Design review of a nanobody against a glyoxalase-family protein

The target is a glyoxalase/fosfomycin resistance/dioxygenase domain-containing protein from Alphaproteobacteria, and the sequence shown may be a single domain of it.

Target sequence: MQPIPYIFFNGTCGEAFRFYADVFGAPAPEFMTAKDMPEESRAYMKGVPDHAVMHVGLQVGSGWIYGSDSFGEDTAGMAGCNVHVSFPTVDEAHKAFAAISEGGEVRMPIGPTFWAPAFGACSDKYGVRWMIAADPQEQA

The binder is a nanobody (VHH) of 116 residues, which starts as: EVQLVESGGGLVQAGGSLRLSCAASGSSFRLASLGWYRQAPGKQRVVVASIGSNGDTDYSNSVKGRFTISRDNAKNTVYLQMNSLKPEDTAVYYCWLFGNIFSLYWGQGTQVTVSS

Modelled complex:
Amino acid sequence: MQPIPYIFFNGTCGEAFRFYADVFGAPAPEFMTAKDMPEESRAYMKGVPDHAVMHVGLQVGSGWIYGSDSFGEDTAGMAGCNVHVSFPTVDEAHKAFAAISEGGEVRMPIGPTFWAPAFGACSDKYGVRWMIAADPQEQA
Amino acid sequence: EVQLVESGGGLVQAGGSLRLSCAASGSSFRLASLGWYRQAPGKQRVVVASIGSNGDTDYSNSVKGRFTISRDNAKNTVYLQMNSLKPEDTAVYYCWLFGNIFSLYWGQGTQVTVSS
Repeated sequence: MQPIPYIFFNGTCGEAFRFYADVFGAPAPEFMTAKDMPEESRAYMKGVPDHAVMHVGLQVGSGWIYGSDSFGEDTAGMAGCNVHVSFPTVDEAHKAFAAISEGGEVRMPIGPTFWAPAFGACSDKYGVRWMIAADPQEQA
Repeated sequence: EVQLVESGGGLVQAGGSLRLSCAASGSSFRLASLGWYRQAPGKQRVVVASIGSNGDTDYSNSVKGRFTISRDNAKNTVYLQMNSLKPEDTAVYYCWLFGNIFSLYWGQGTQVTVSS
């Protein structure tokens, strides 16, 4: 079994997951939308746009992230939690970090640390917190 | 935590009126889909009215023309104005708030009894 982050958005889930697919080079996500819901469920969903995301999964490397849109709950942003992704190379990590942090807030600029040849932390423009790293390199 | 508190129920004669209120806390009320359902003893719940964040409404056929749902986002409150009440309207009325596909919130309900 493998834990999967489940992330809520306030109407921006579809946009966010398309963006993540581009950043991580992932297969196009498949969305379950409000329009797809059975009529019994839709009775509680007046005013929810047809394109609002009820569920989406994105394959990131060998793992997954999930998400959906949430209404009526204050999703005060991600706190005390980050999604950690490690790339095979430093160049890939830098490219992904530059892309994912665009329009967001850099918390730790990506660069070498004592535990990783590249490591950076940010919040993206949708409020999701990321840690982007490069895999350790075997010393020659 | 989302909390919903219904009020305004009671005993009323057939043909009378009541106004139900539902105060919400712990929610992004302005964005929420809201509504009322009712449940009579031994029966399945029935959604009677709903209102979207854009103000659009839907009603069940049994209450259309008699009931009016409204929302006041400044007060985090949804209302149900019930006119021309019939004995068939006797039930516990619950407001609900749609959070997401995993969560639908409702309160403890308010009793409406319509005597003939």

Numbering is sequential along each chain and follows no antibody scheme. The site on the target comprises helical Ala43 and Tyr44, strand residues Tyr6, Phe8, Met54, Ser68 and Asp69, and loop residues Asn10, Met37, Met45 to Val48 and Ser70 to Gly72, with the acidic Glu73 and Asp74 alongside. All structures and outcomes here are computed predictions, with no measured affinity behind them. Each variant is made from and compared with the parent sequence, meaning the best design up to that point.

Ser50Gln, in CDR2, ranks lower than the starting design. The binder's serine only grazes target Ala43 and Lys46, whereas the longer glutamine rests against Lys46. Elsewhere, binder Trp106 comes into contact with target Tyr44, and binder Ser28 loses its packing against target Gly72. These exchanges do not clearly explain the drop, and Ser50 stays.

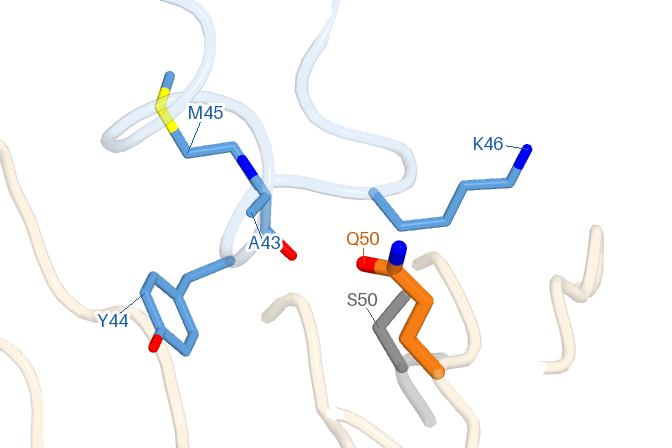
Ser50Gln is shown with the old side chain in gray, the new one in orange, and target Ala43, Tyr44, Met45 and Lys46 in blue. In every panel, a dashed line is a polar contact in that particular model; the discussion ignores those that don't recur across predictions.

Ser103Ala, in CDR3, is predicted to be tolerated, scoring about level with the parent sequence. Removing the hydroxyl removes a hydrogen bond to target Glu73. Binder Asn100 switches a hydrogen bond from target Glu73 to Asp74, while binder Ser28 loses a backbone hydrogen bond to target Gly72 and binder Leu97 no longer lies against that glycine. The serine's bond appears dispensable or easily compensated, but the substitution is not kept.

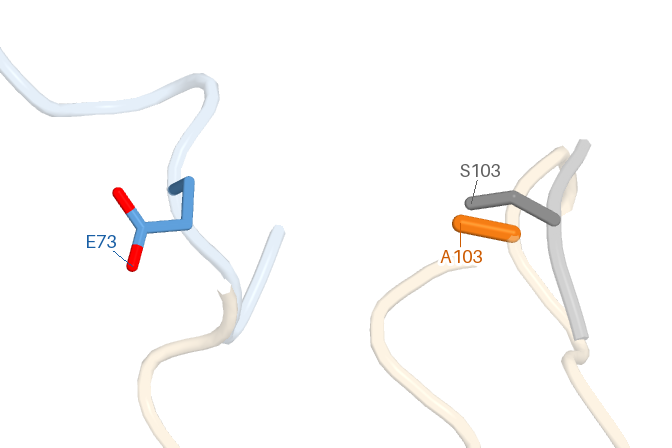
Ser103Ala is shown beside target Glu73.

The variant combining Ser33Ala in CDR1 with Gly99Pro and Asn100Val in CDR3 scores far below the parent sequence. It cannot be placed reliably on the target, so only the old contacts are informative. Binder Ser33 touches target Met45 and hydrogen-bonds to the Lys46 backbone, binder Gly99 bonds through its backbone to target Ser70 and Phe71, and binder Asn100 lies against target Phe8 while bonding to Ser70 and Glu73. Alanine and valine have no polar side chain, and proline has no backbone NH. Lost hydrogen bonding is a plausible cause, though no single substitution can be blamed.

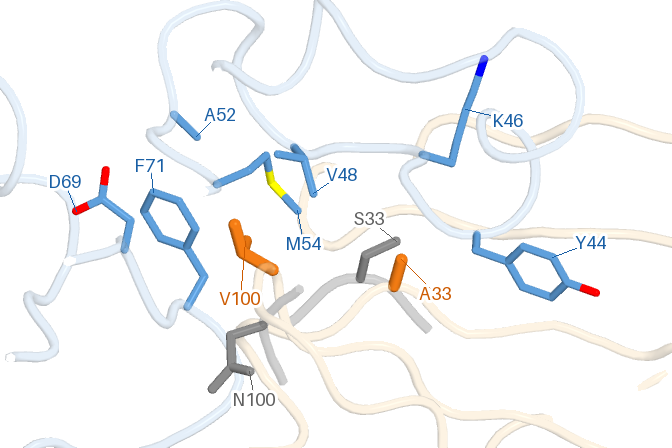
Asn100Val and Ser33Ala appear with target residues including Tyr44, Lys46, Met54, Asp69 and Phe71.

Ser33Val, Phe98Ala and Ile101Leu together are predicted to be severely damaging, again leaving no dependable model of the complex. In the parent sequence, CDR3 residue Phe98 sits among target Tyr44, Met45, Val48 and Phe71, and binder Ile101 meets target Met54. Alanine would leave that hydrophobic cluster largely unfilled, valine would forfeit the hydrogen bond of binder Ser33, and leucine would present a different shape to the methionine. Any of these could contribute.

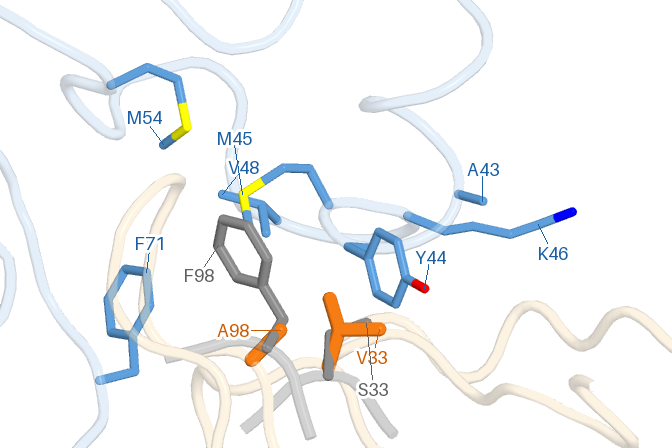
Ser33Val and Phe98Ala are drawn with target residues including Tyr44, Met45, Lys46, Val48 and Phe71.

Gly52Glu and Asn54Thr in CDR2, combined with Ile101Leu, rank far lower than the parent sequence. Binder Gly52 originally skims target Lys46 and Gly47, binder Asn54 just reaches Gly47, and binder Ile101 contacts target Met54. The variant has no trustworthy bound arrangement to compare with these. A glutamate near a lysine might seem complementary, but any such attraction fails to rescue this combination, and the starting design remains the parent sequence.

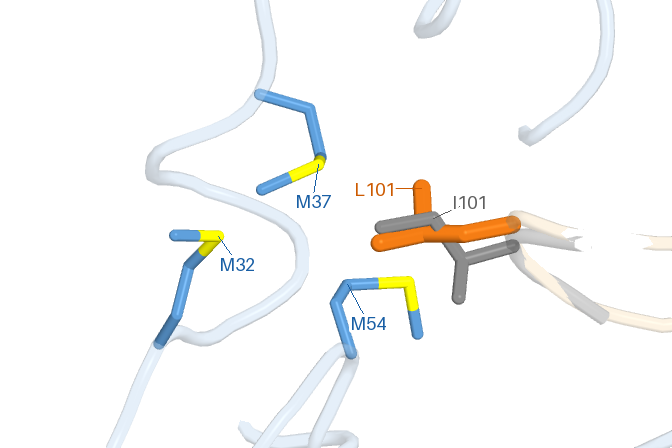
Ile101Leu is shown with target Met32, Met37 and Met54.

Phe98Trp, in CDR3, is predicted to stabilize the complex. The tryptophan keeps the phenylalanine's contacts with target Tyr44, Met45, Val48 and Phe71 and extends to Met54. The likely reason for the gain is that the larger indole ring fills this cluster of aromatic, aliphatic and sulfur-containing side chains more completely. Trp98 is carried forward in the new parent sequence.

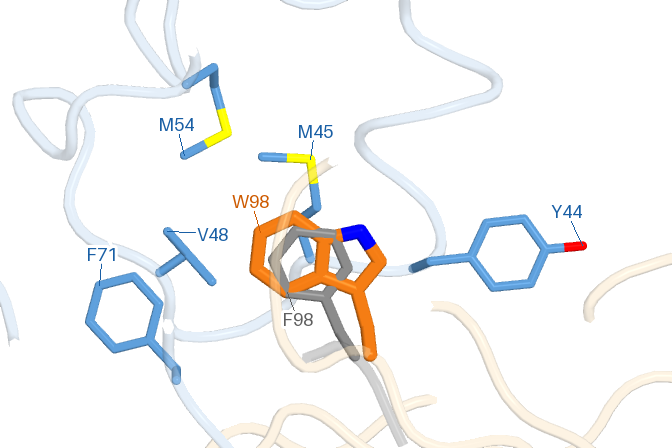
Phe98Trp is seen among target Tyr44, Met45, Val48, Met54 and Phe71.

Gly52Ser is far inferior by the score. Where the binder's glycine lightly brushes target Lys46 and Gly47, the serine presses against Gly47. So large a penalty for so small a side chain suggests either that there is little room here or that CDR2 needs a backbone conformation that favors glycine. The contacts alone do not settle the matter.

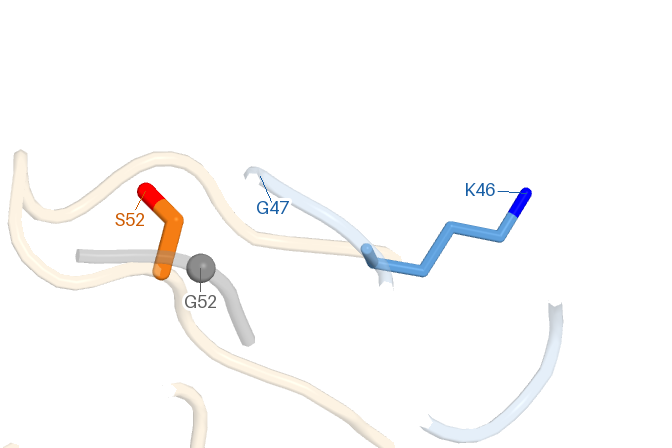
Gly52Ser is drawn next to target Lys46 and Gly47.

At the neighboring CDR2 position, Ser53Gln leaves the ranking essentially unchanged. Both side chains make only glancing contact with target Lys46 and Gly47, and the glutamine also just reaches Phe71. This position seems peripheral enough to accept a longer polar residue without profiting from it, and the parent sequence keeps its serine.

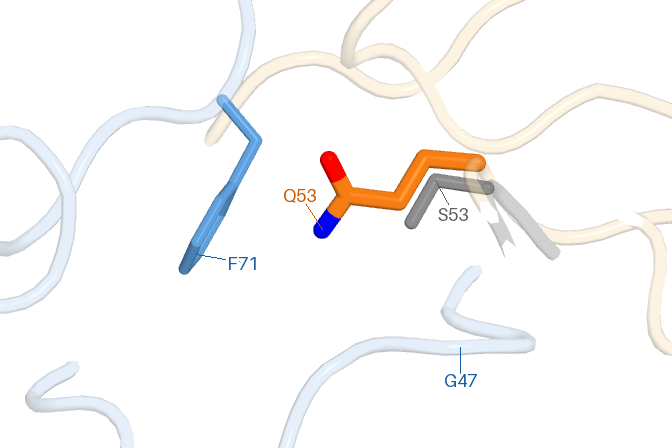
Ser53Gln appears with target Gly47 and Phe71.

Gly52Asp is predicted to destabilize the complex greatly. The aspartate turns the glycine's faint contacts with target Lys46 and Gly47 into close ones, but forms no salt bridge with the lysine. Binder Ser33 gains a hydrogen bond to the backbone of target Tyr44, and binder Tyr105 loses its packing against target Glu73. Since neutral serine also fares badly, the presence of a side chain is a likelier problem than its charge.

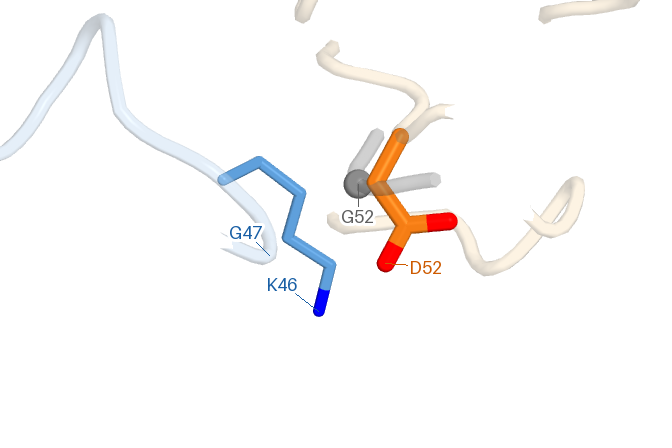
Gly52Asp is shown alongside target Lys46 and Gly47.

Gly99Lys, in CDR3, scores above the parent sequence. The main-chain hydrogen bond with target Phe71 survives, and the new side chain lies along Phe71 and Gly72 and forms a salt bridge with Asp74. Lysine plausibly suits this spot because it offers a hydrocarbon stem to the loop and a positive tip to its acidic edge. The gain comes even though binder Ser28 loses its backbone bond with target Gly72 and binder Tyr105 loses both its hydrogen bond and its packing with target Glu73. The parent sequence now carries Trp98 and Lys99.

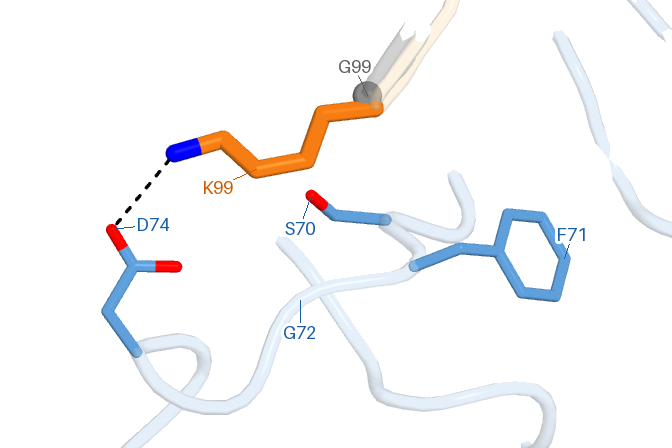
Gly99Lys is drawn with target Ser70, Phe71, Gly72 and Asp74.

With Gly52Thr, the design ranks far lower than this new parent sequence. The threonine sits against target Gly47, which the glycine hardly meets, and binder Ser33 trades its contact with target Met45 for a hydrogen bond to the Tyr44 backbone. Serine, aspartate and threonine each add contact here and each carry a heavy predicted cost, which supports the inference that the position depends on glycine's small size or backbone freedom.

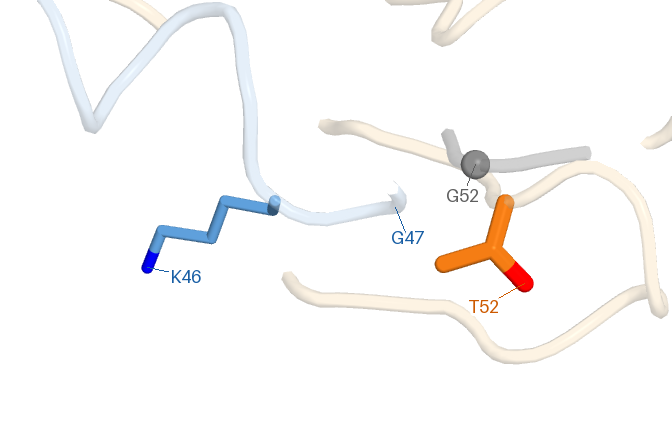
Gly52Thr is seen beside target Lys46 and Gly47.

Leu31Arg, in CDR1, scores about the same as the parent sequence. Like the leucine, the arginine leans on target Phe71, and it adds hydrogen bonds to the backbones of Asn10 and Gly72 and a salt bridge with Asp74. The cost of desolvating and ordering a flexible charged side chain may offset these additions. This variant is not adopted.

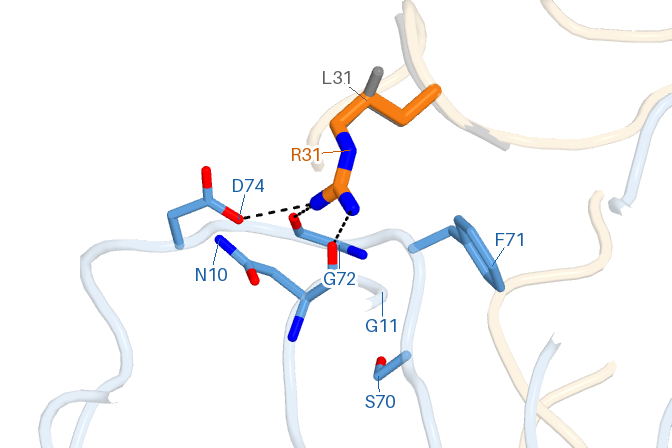
Leu31Arg appears with target residues including Asn10, Phe71, Gly72 and Asp74.

Ala32Phe, also in CDR1, is predicted to be tolerated without clear benefit. The alanine scarcely reaches target Phe71, while the phenylalanine lies against both Phe71 and Gly72, and binder framework residue Val47 picks up target Ala43. Binder Leu31, however, loses its own contact with target Phe71, so one hydrophobic contact may simply replace another. The parent sequence is unchanged.

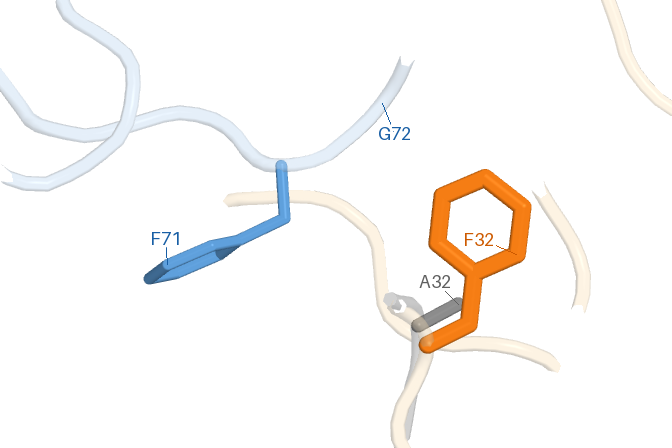
Ala32Phe is shown with target Phe71 and Gly72.

Ser28Thr in CDR1, with Trp98Phe and Asn100His in CDR3, is predicted to be strongly damaging. Binder Thr28 keeps the serine's contact with target Gly72 but not with Glu73, and binder Phe98 loses the tryptophan's contacts with target Met54 and Phe71. Binder His100 still rests on target Phe8 and Ser70 but lacks the asparagine's hydrogen bond to Ser70. Undoing the favorable tryptophan probably contributes, although this variant cannot apportion the loss.

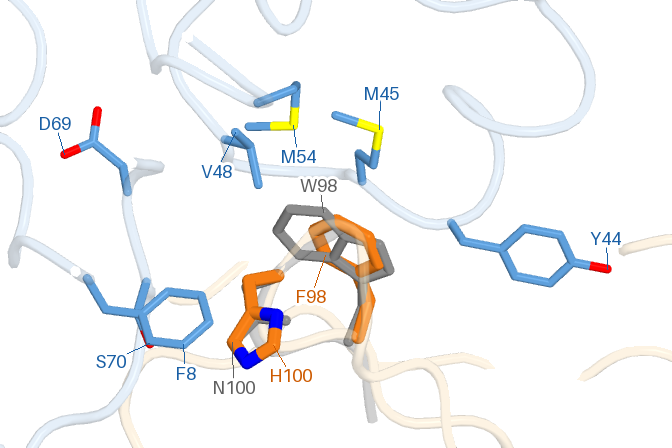
Trp98Phe and Asn100His are drawn with target residues including Phe8, Tyr44, Met45, Met54 and Ser70.

The CDR1 combination Phe29Ile, Leu31Arg and Ala32Leu ranks higher than the parent sequence. Binder Arg31 keeps the leucine's contact with target Phe71 and hydrogen-bonds to the backbones of Asn10, Phe71 and Gly72. Binder Leu32 settles against the same phenylalanine, which alanine only brushed, while binder position 29 has no consistent target contact before or after. Because Leu31Arg alone is neutral, the gain appears to need at least one of its companions, perhaps through added packing or an altered loop shape. All three substitutions are carried forward.

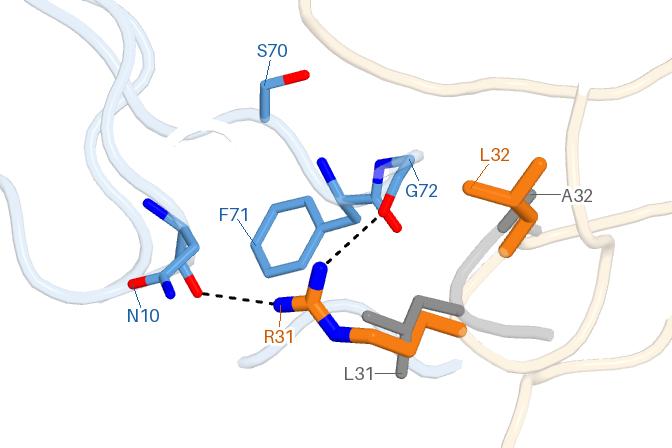
Leu31Arg and Ala32Leu appear with target Asn10, Ser70, Phe71 and Gly72.

Arg31Leu, Trp98Phe and Lys99Gly, which restore the starting residues at those positions, together score far below the parent sequence. Binder Leu31 cannot make the arginine's hydrogen bonds and only grazes target Phe71. Binder Phe98 gives up target Met54 and Phe71, and binder Gly99 keeps its backbone bond with target Phe71 but loses contact with Gly72. A new hydrogen bond from binder Asn100 to target Asp74 does not compensate. All three substitutions reduce contact with the target's Phe71–Gly72 segment, which may explain the size of the drop.

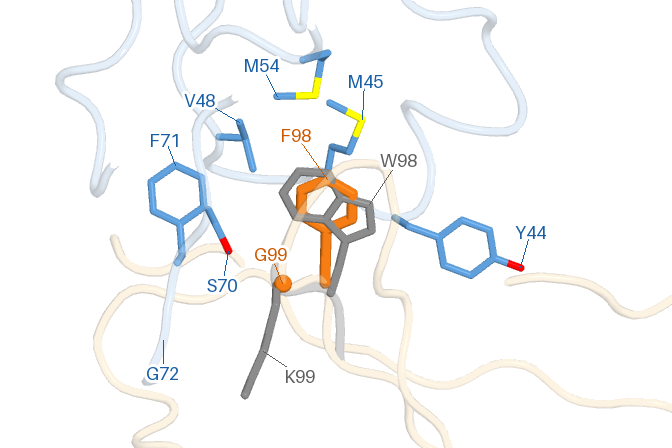
Trp98Phe and Lys99Gly are shown with target residues including Tyr44, Met45, Met54, Phe71 and Gly72.

The best design overall carries Phe29Ile, Leu31Arg, Ala32Leu, Phe98Trp and Gly99Lys. It ranks far higher than the starting design, and its interface is predicted with confidence.

Final sequence: EVQLVESGGGLVQAGGSLRLSCAASGSSIRRLSLGWYRQAPGKQRVVVASIGSNGDTDYSNSVKGRFTISRDNAKNTVYLQMNSLKPEDTAVYYCWLWKNIFSLYWGQGTQVTVSS

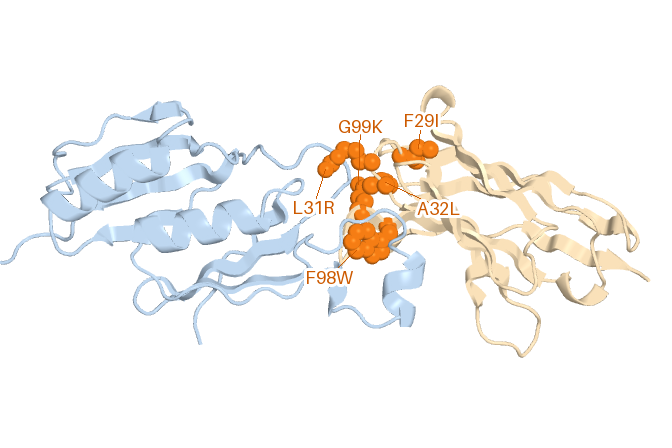
The whole final complex shows the target in pale blue and the binder in pale orange, with side chains that differ from the start as orange spheres.

The predictions favor a binder whose CDR3 fills the target's hydrophobic cluster of Tyr44, Met45, Val48, Met54 and Phe71 with a large aromatic residue at position 98, where tryptophan outranks phenylalanine. At binder position 99 they favor lysine over glycine, preserving the backbone bond to target Phe71 and adding contact with Gly72; its salt bridge is absent from the final model and so may be secondary. In CDR1 they favor Ile29, Arg31 and Leu32 as a set, which supplies hydrogen-bond donors to the target backbone and aliphatic packing against target Phe71.

The rest of the modelled interface is inherited and has not been tested one residue at a time. Binder Val47, Trp96 and Leu104 surround target Tyr44, binder Ile101 meets target Met54, and binder Phe102 covers target Tyr6 and Phe8. Polar links run from binder Ser33 and Asp58 to target Lys46 and from binder Asn100 to target Ser70. The predictions argue against replacing binder Gly52, and against combinations that strip the hydrogen bonds at binder positions 33 and 100 or shrink position 98. They give little reason to pursue contacts with target Glu73 and Asp74 for their own sake, since these come and go without tracking the ranking.